Side-chain swaps in a nanobody against an Oscillospiraceae protein

The target was the putative Se/S carrier protein-like domain-containing protein from Oscillospiraceae.

Target sequence: MKKTYIAMTSITYAYKAKTLFERNGIHCDVIRTPKNLGSGCGYSVAVRASSEQALALLDKHNIPHKSSYEI

Starting nanobody, numbered sequentially along the chain: QVQLVETGGGLVQAGGSLRLSCAASGNIFSIEAMGWFRQAPGKQRELVAAITSGGRTDYADSVKGRFTISRDNTKGSVYLQMNSLKPEDTAVYYCAAMKALYNNILRFYWGRGTQVTVSS

In silico complex, binder last:
């Protein structure tokens, strides 16, 4: 199963993203973005889906986000 | 374990104000953020306001300008000042605390909730 990390603009949007993914049957955790990756106080979501699927859902529902990468 | 207890809910007329308080106890070290969520009957729980340990705040669009979150880091307490209340604000309000676990996953701890009812 592919896994995608998506940096979020706020904790509010991270929680909204988690709710959206889980409503669509996609597992999602809110995580603290590691401090060595930049801003130090950011939040991300870890999503069990491809980046294409995850970003498409966020964009469809107008949830702003930052960078992502797929594992 | 973190225990959260909300107080300050009640019945108020539209246009009125309430102040919610939340006390955290137990293992409160390293709480990253605290906040308020609400849930009306038949609806999903939604974020109302959050405040990080560094003081950054975030609000749902529907409450911006009317609600103010504040935090006392020394007491592990969070407060929600709710002004200009509307019937649409009627819900159970839950205090939440967010702690980072050893794998950076945020674990959410929830209070039992306090009812806020706004009559027209």
């Amino acid at each position: 199963m592919k896994k995608t990390y998506i940096a979020m603009t706020s904790i509010t949007y991270a929680y909204k993203a988690k709710t959206l993914f889980e409503r669509n049957g996609i597992h999602c955790d809110v995580i603290r973005t590691p401090k060595n990756l930049g801003s130090g106080c950011g939040y991300s979501v870890a999503v069990r889906a491809s980046s294409e699927q995850a970003l498409a859902l966020l964009d469809k529902h107008n949830i702003p986000h930052k960078s992502s990468y797929e594992i | 374990q973190v225990q959260l207890v909300e107080t300050g809910g009640g019945l108020v007329q539209a246009g009125g104000s309430l102040r919610l308080s939340c006390a955290a106890s137990g293992n409160i070290f390293s709480i990253e953020a605290m906040g308020w969520f609400r849930q009306a009957p038949g609806k999903q729980r939604e974020l109302v306001a959050a405040i990080t340990s560094g003081g950054r705040t975030d609000y749902a669009d529907s409450v911006k300008g009317r609600f103010t979150i504040s935090r006392d880091n020394t007491k592990g307490s969070v407060y929600l000042q709710m002004n200009s209340l509307k019937p649409e604000d009627t819900a159970v309000y839950y205090c939440a605390a967010m702690k980072a676990l050893y794998n950076n996953i945020l674990r959410f701890y929830w209070g039992r909730g306090t009812q806020v009812t706004v009559s027209s």

All structures and binding effects here were computed rather than measured, and they may be mistaken.

1. With L106→W in CDR3, the nanobody was expected to bind more weakly than the starting design, which was the running best. Neither sequence settled into a reliable pose on the target, so there were no contacts to show why the bulkier side chain fared worse.

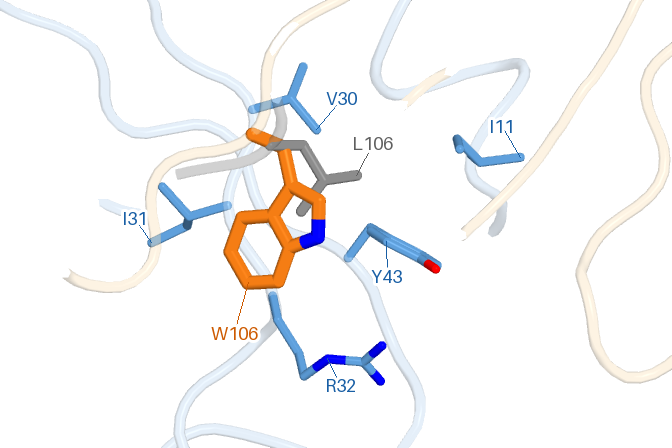
L106→W near target I11, V30, I31, R32 and Y43, with the old side chain in gray, the new one in orange and target residues in blue. The close-ups each come from a single predicted structure, whose polar contacts are dashed; a bond that most other predictions lack is treated as absent in the text.

2. The predicted effect of D58→M in CDR2 was a reduction in binding. A short, charged side chain became a flexible, nonpolar one, but the binder's placement was too uncertain to assign partners to either.

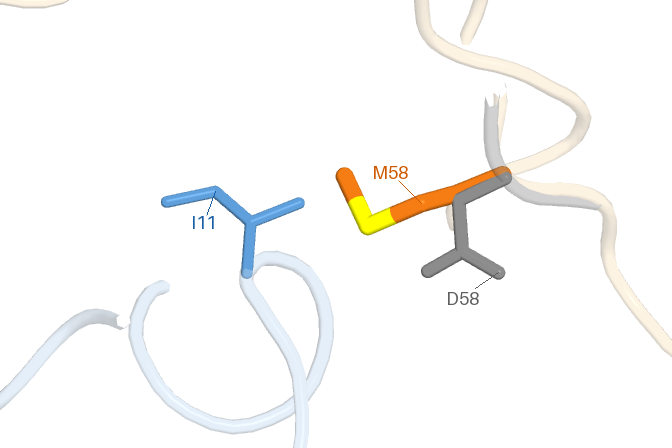
D58→M beside target I11, with the old binder laid onto the new pose.

3. Computed affinity after D58→T was reduced. Threonine offered a hydroxyl in place of the carboxylate, yet no dependable binding mode emerged to explain the difference.

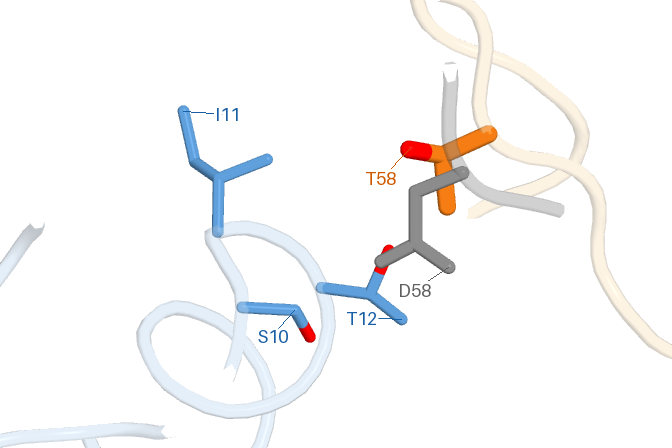
D58→T near target S10, I11 and T12.

4. Together, E32→Q in CDR1 and L106→F in CDR3 compromised predicted affinity. One swap removed a charge and the other added an aromatic ring. The pose remained unresolved, and neither swap could be blamed alone.

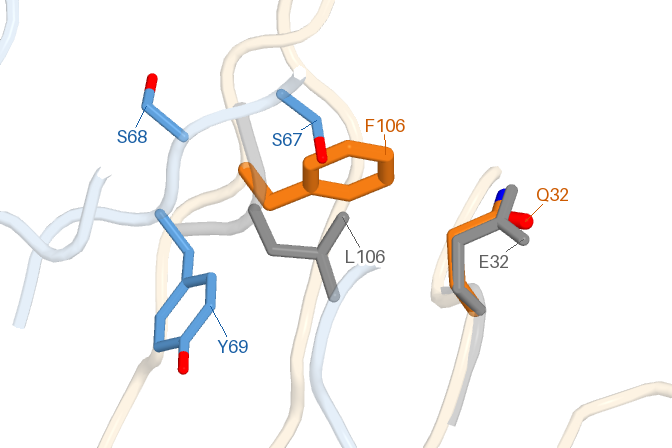
E32→Q and L106→F with target S67, S68 and Y69, the old binder laid onto the new pose.

5. When the binder took on D58→N, the modelled result was weaker binding. Asparagine is close to aspartate in shape, and all three replacements so far had removed the negative charge. That hinted at a role for the carboxylate, although no trustworthy pose backed the idea.

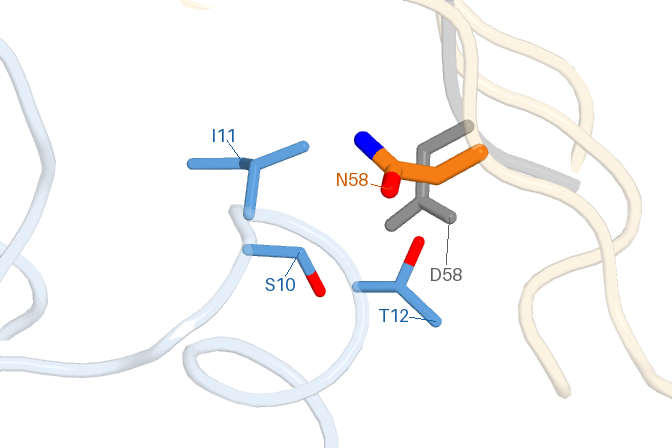
D58→N near target S10, I11 and T12.

6. With T52→Y in CDR2 and I105→E in CDR3, the predicted association deteriorated. The pair added bulk to one loop and charge to another without producing a well-defined complex, so the cause was unclear. The starting design remained the running best.

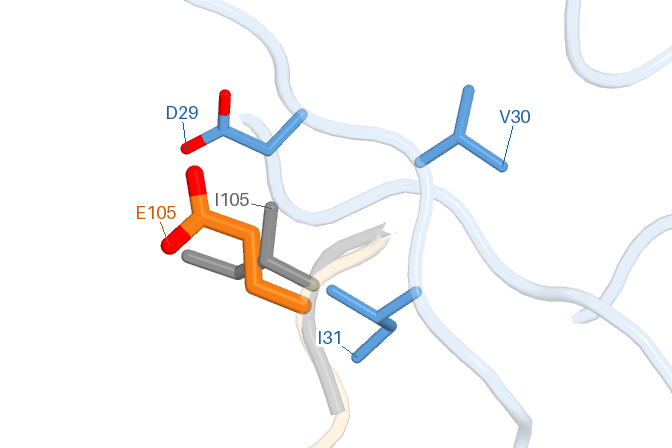
I105→E alongside target D29, V30 and I31.

7. The A33→L variant, changed in CDR1, was expected to bind far more tightly than the running best. The nanobody now adopted a credible pose, with its L33 resting against I11 on a target helix and Y43 on a target strand. Leucine probably reached a hydrophobic patch that alanine's methyl group was too short to cover. The swap was carried forward.

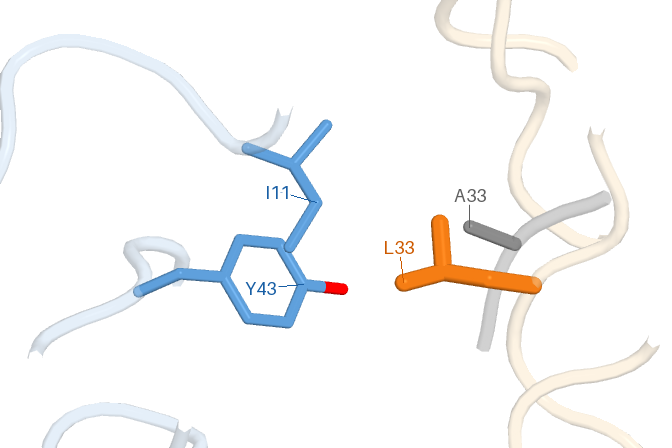
A33→L with target I11 and Y43.

8. The computed effect of E32→D in CDR1, judged against the running best, was an improvement. Binder E32 had formed a salt bridge with target R32, and had both touched and hydrogen-bonded to target Y43. D32 kept only the salt bridge, while binder A100 gained contact with target R32. The shorter acid may have held that arginine in a better position against CDR3, outweighing what was lost at the tyrosine. D32 joined L33 in the running best.

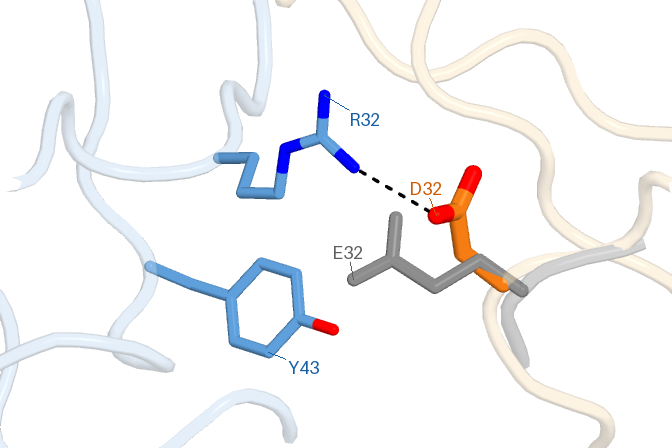
E32→D with target R32 and Y43.

9. Predicted affinity after D32→Q was reduced. The salt bridge to target R32 gave way to a glancing contact, and binder N104 lost a hydrogen bond to the same arginine. Binder L33 picked up contact with target I11, but this apparently could not make up for replacing the acid with a neutral amide.

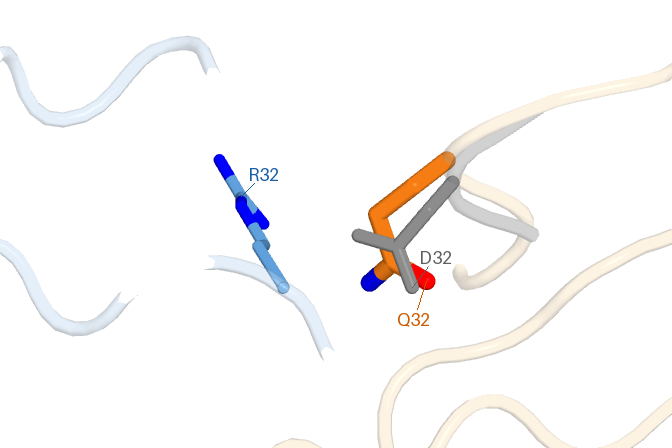
D32→Q next to target R32.

10. The R107→K swap in CDR3 left modelled affinity about the same. Neither side chain made lasting contact with the target, and the positive charge was conserved, which fitted the neutral result. The running best kept R107.

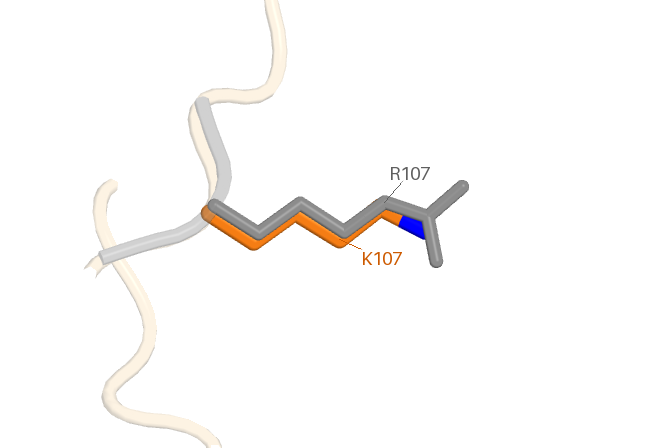
R107→K, with no target residue close enough to be drawn.

11. Giving the binder L106→F resulted in a large predicted loss of binding. Its L106 had nestled against target V30 and Y43 and made a backbone-to-backbone hydrogen bond with V30, tying CDR3 to a target strand. With phenylalanine, the complex no longer had a reliable pose. The larger, rigid ring may have been hard to fit where the two backbones met.

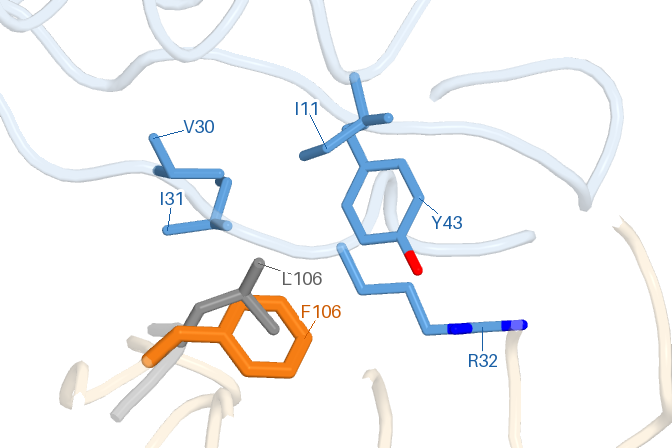
L106→F among target I11, V30, I31, R32 and Y43.

12. With D58→Y, the modelled association weakened. Binder D58 had lain against target I11 and T12, hydrogen-bonding to both the backbone and the side chain of T12. Tyrosine instead contacted target S10, I11 and Y43 without those bonds, and binder N104 lost a hydrogen bond to target R32. A small carboxylate is well suited to accepting hydrogen bonds near the start of a helix, and aromatic packing seemed a poor substitute.

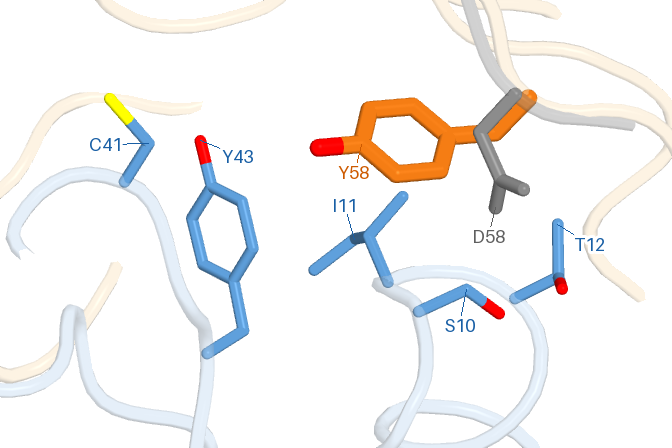
D58→Y with target S10, I11, T12, C41 and Y43.

13. The variant carrying A100→P and N104→G, both in CDR3, was expected to bind more weakly than the running best. Both original residues had leaned on target R32. P100 made no persistent contact, while G104 kept the backbone hydrogen bond to the arginine but lost asparagine's packing and additional hydrogen bond. Binder D32 gained a hydrogen bond to target Y43, and binder L33 gained contact with target I11. Leaving the arginine less enclosed probably cost more than these gains returned, though the two swaps were not separated.

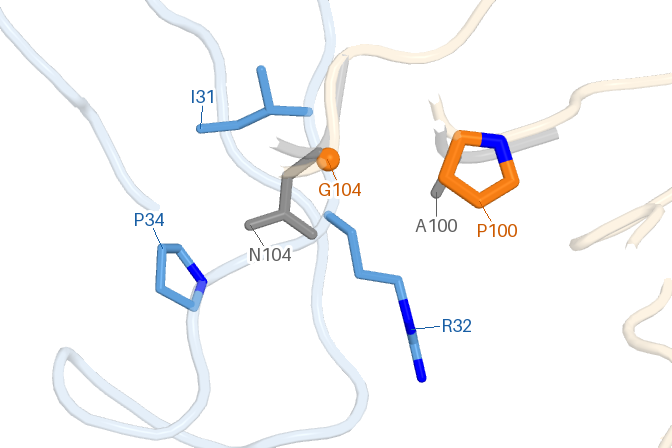
A100→P and N104→G near target I31, R32 and P34.

14. The predicted effect of A50→P in CDR2 plus I105→F in CDR3 was a large reduction in binding. Binder A50 had only grazed target I11, whereas binder I105 had sat against strand residues D29 and I31 of the target. The variant could not be placed with any certainty. Proline might have distorted the nanobody's backbone, or phenylalanine might have crowded the target strand, and this pairing could not distinguish the two.

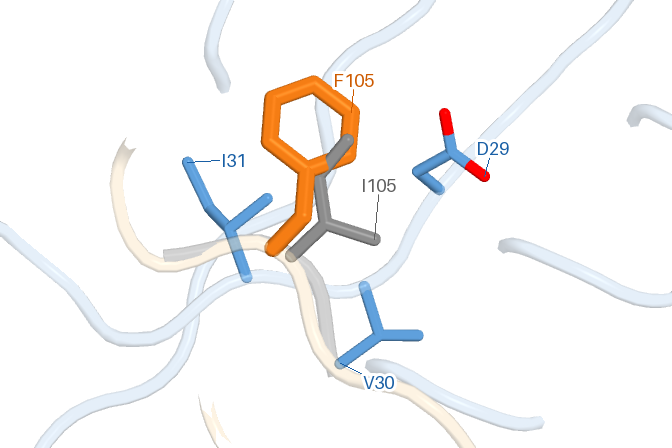
I105→F alongside target D29, V30 and I31.

15. After N103→G in CDR3, computed affinity fell. Binder N103 had no regular partner on the target, and glycine merely brushed target I31. Its neighbour N104, however, lost a hydrogen bond to target R32. One tentative reading was that glycine loosened the loop and so affected binding indirectly.

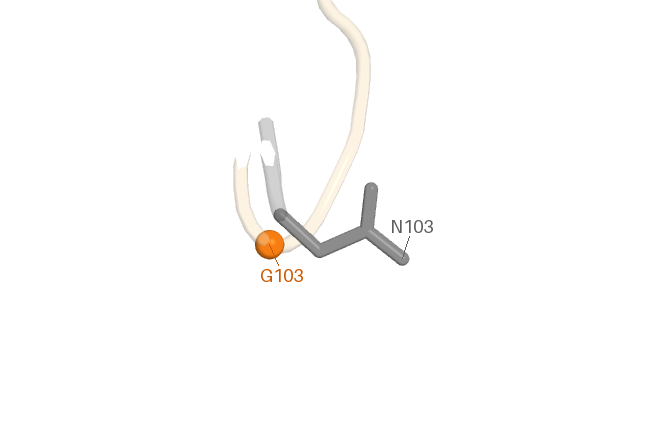
N103→G, with no target residue near enough to be shown.

16. The combination of M34→I in CDR1 and L101→I in CDR3 boosted predicted affinity. Neither position engaged the target consistently before or after, so the contacts did not explain the gain. The β-branched isoleucines may have steadied the binder next to L33 and A100, but neither swap was tested alone. Both were carried into the running best.

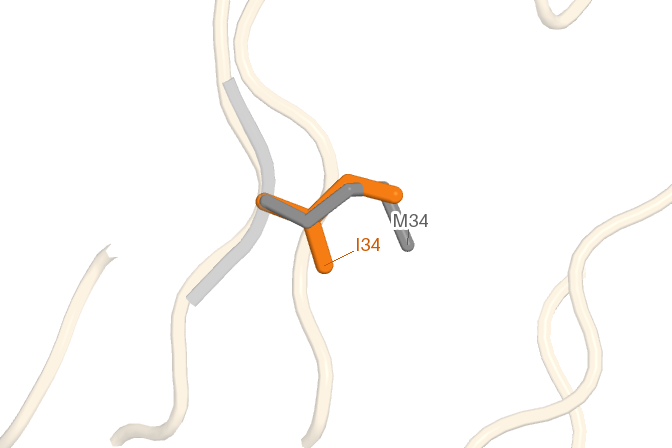
M34→I, with no target residue within drawing range.

17. When the binder took on D32→S and D58→N, the result was a large loss of modelled binding. Its D32 had supplied the salt bridge to target R32, and its D58 the hydrogen bonds to target T12. Without these acids, no convincing pose remained. Neutral polar groups apparently could not stand in for both carboxylates, although each swap's share of the loss was unknown.

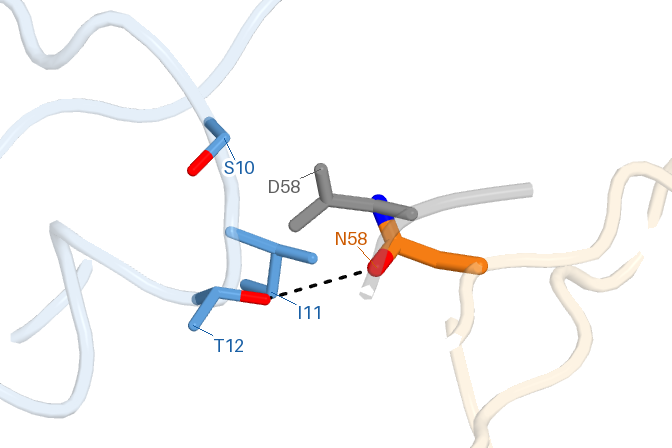
D58→N beside target S10, I11 and T12.

18. With R56→G in CDR2 and L106→F in CDR3, the predicted association deteriorated. Binder R56 had made only marginal contact with target C41, and glycine made none that lasted. This time F106 kept the backbone hydrogen bond to target V30, and it touched target I31 and R32 as well as V30 and Y43. Broader contact therefore did not ensure a better variant. The ring may have fitted less comfortably than leucine, but R56→G could also have contributed.

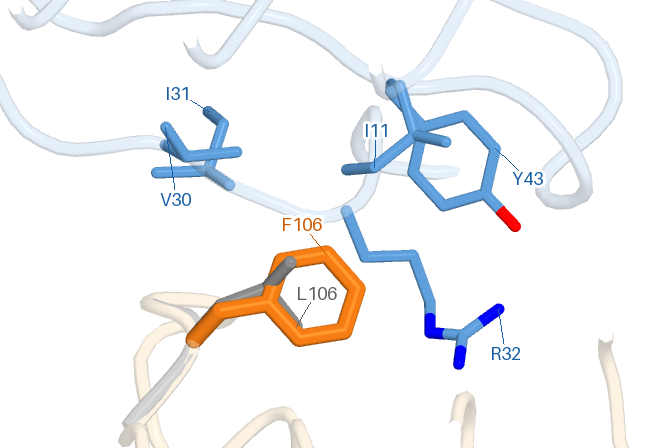
L106→F with target I11, V30, I31, R32 and Y43.

The best design overall was variant 16, which carried E32→D, A33→L, M34→I and L101→I. It was predicted to bind far better than the starting nanobody, and its interface was modelled with confidence.

Final sequence: QVQLVETGGGLVQAGGSLRLSCAASGNIFSIDLIGWFRQAPGKQRELVAAITSGGRTDYADSVKGRFTISRDNTKGSVYLQMNSLKPEDTAVYYCAAMKAIYNNILRFYWGRGTQVTVSS

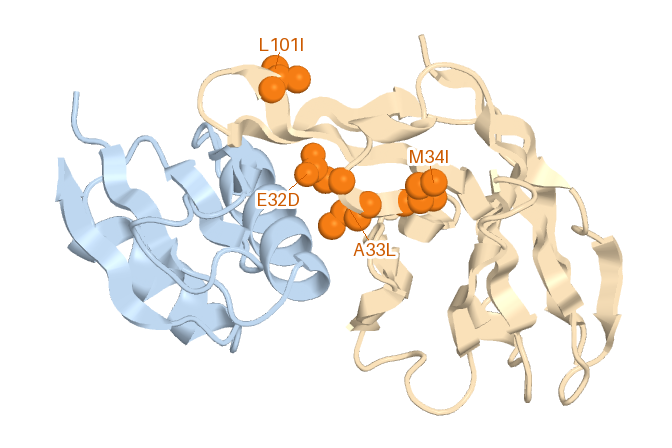
The whole final complex, with the target in pale blue, the binder in pale orange and the side chains that differ from the start as orange spheres.

For this target, the predictions favored aliphatic side chains against the surface formed by target I11, V30 and Y43. Leucine at binder position 33 gave the one large gain. Leucine was also preferred at binder position 106, where the CDR3 backbone paired with a target strand through hydrogen bonds from L106 to target V30 and from N104 to target R32.

They also favored two short acids on the binder: D32 to pair with target R32, which binder A100 and N104 helped enclose, and D58 to hydrogen-bond with target T12. Along the target's helical surface, binder F37, L47 and F108 covered target Y15, binder Q44 hydrogen-bonded to target T19 and R23, and binder D61 to target Y13. Those binder positions were never varied, so their preferences remained untested.

The predictions argued against removing either acid, putting an aromatic ring at binder position 106, or introducing glycine or proline in the loops facing the target, although most glycine and proline swaps came paired with another change.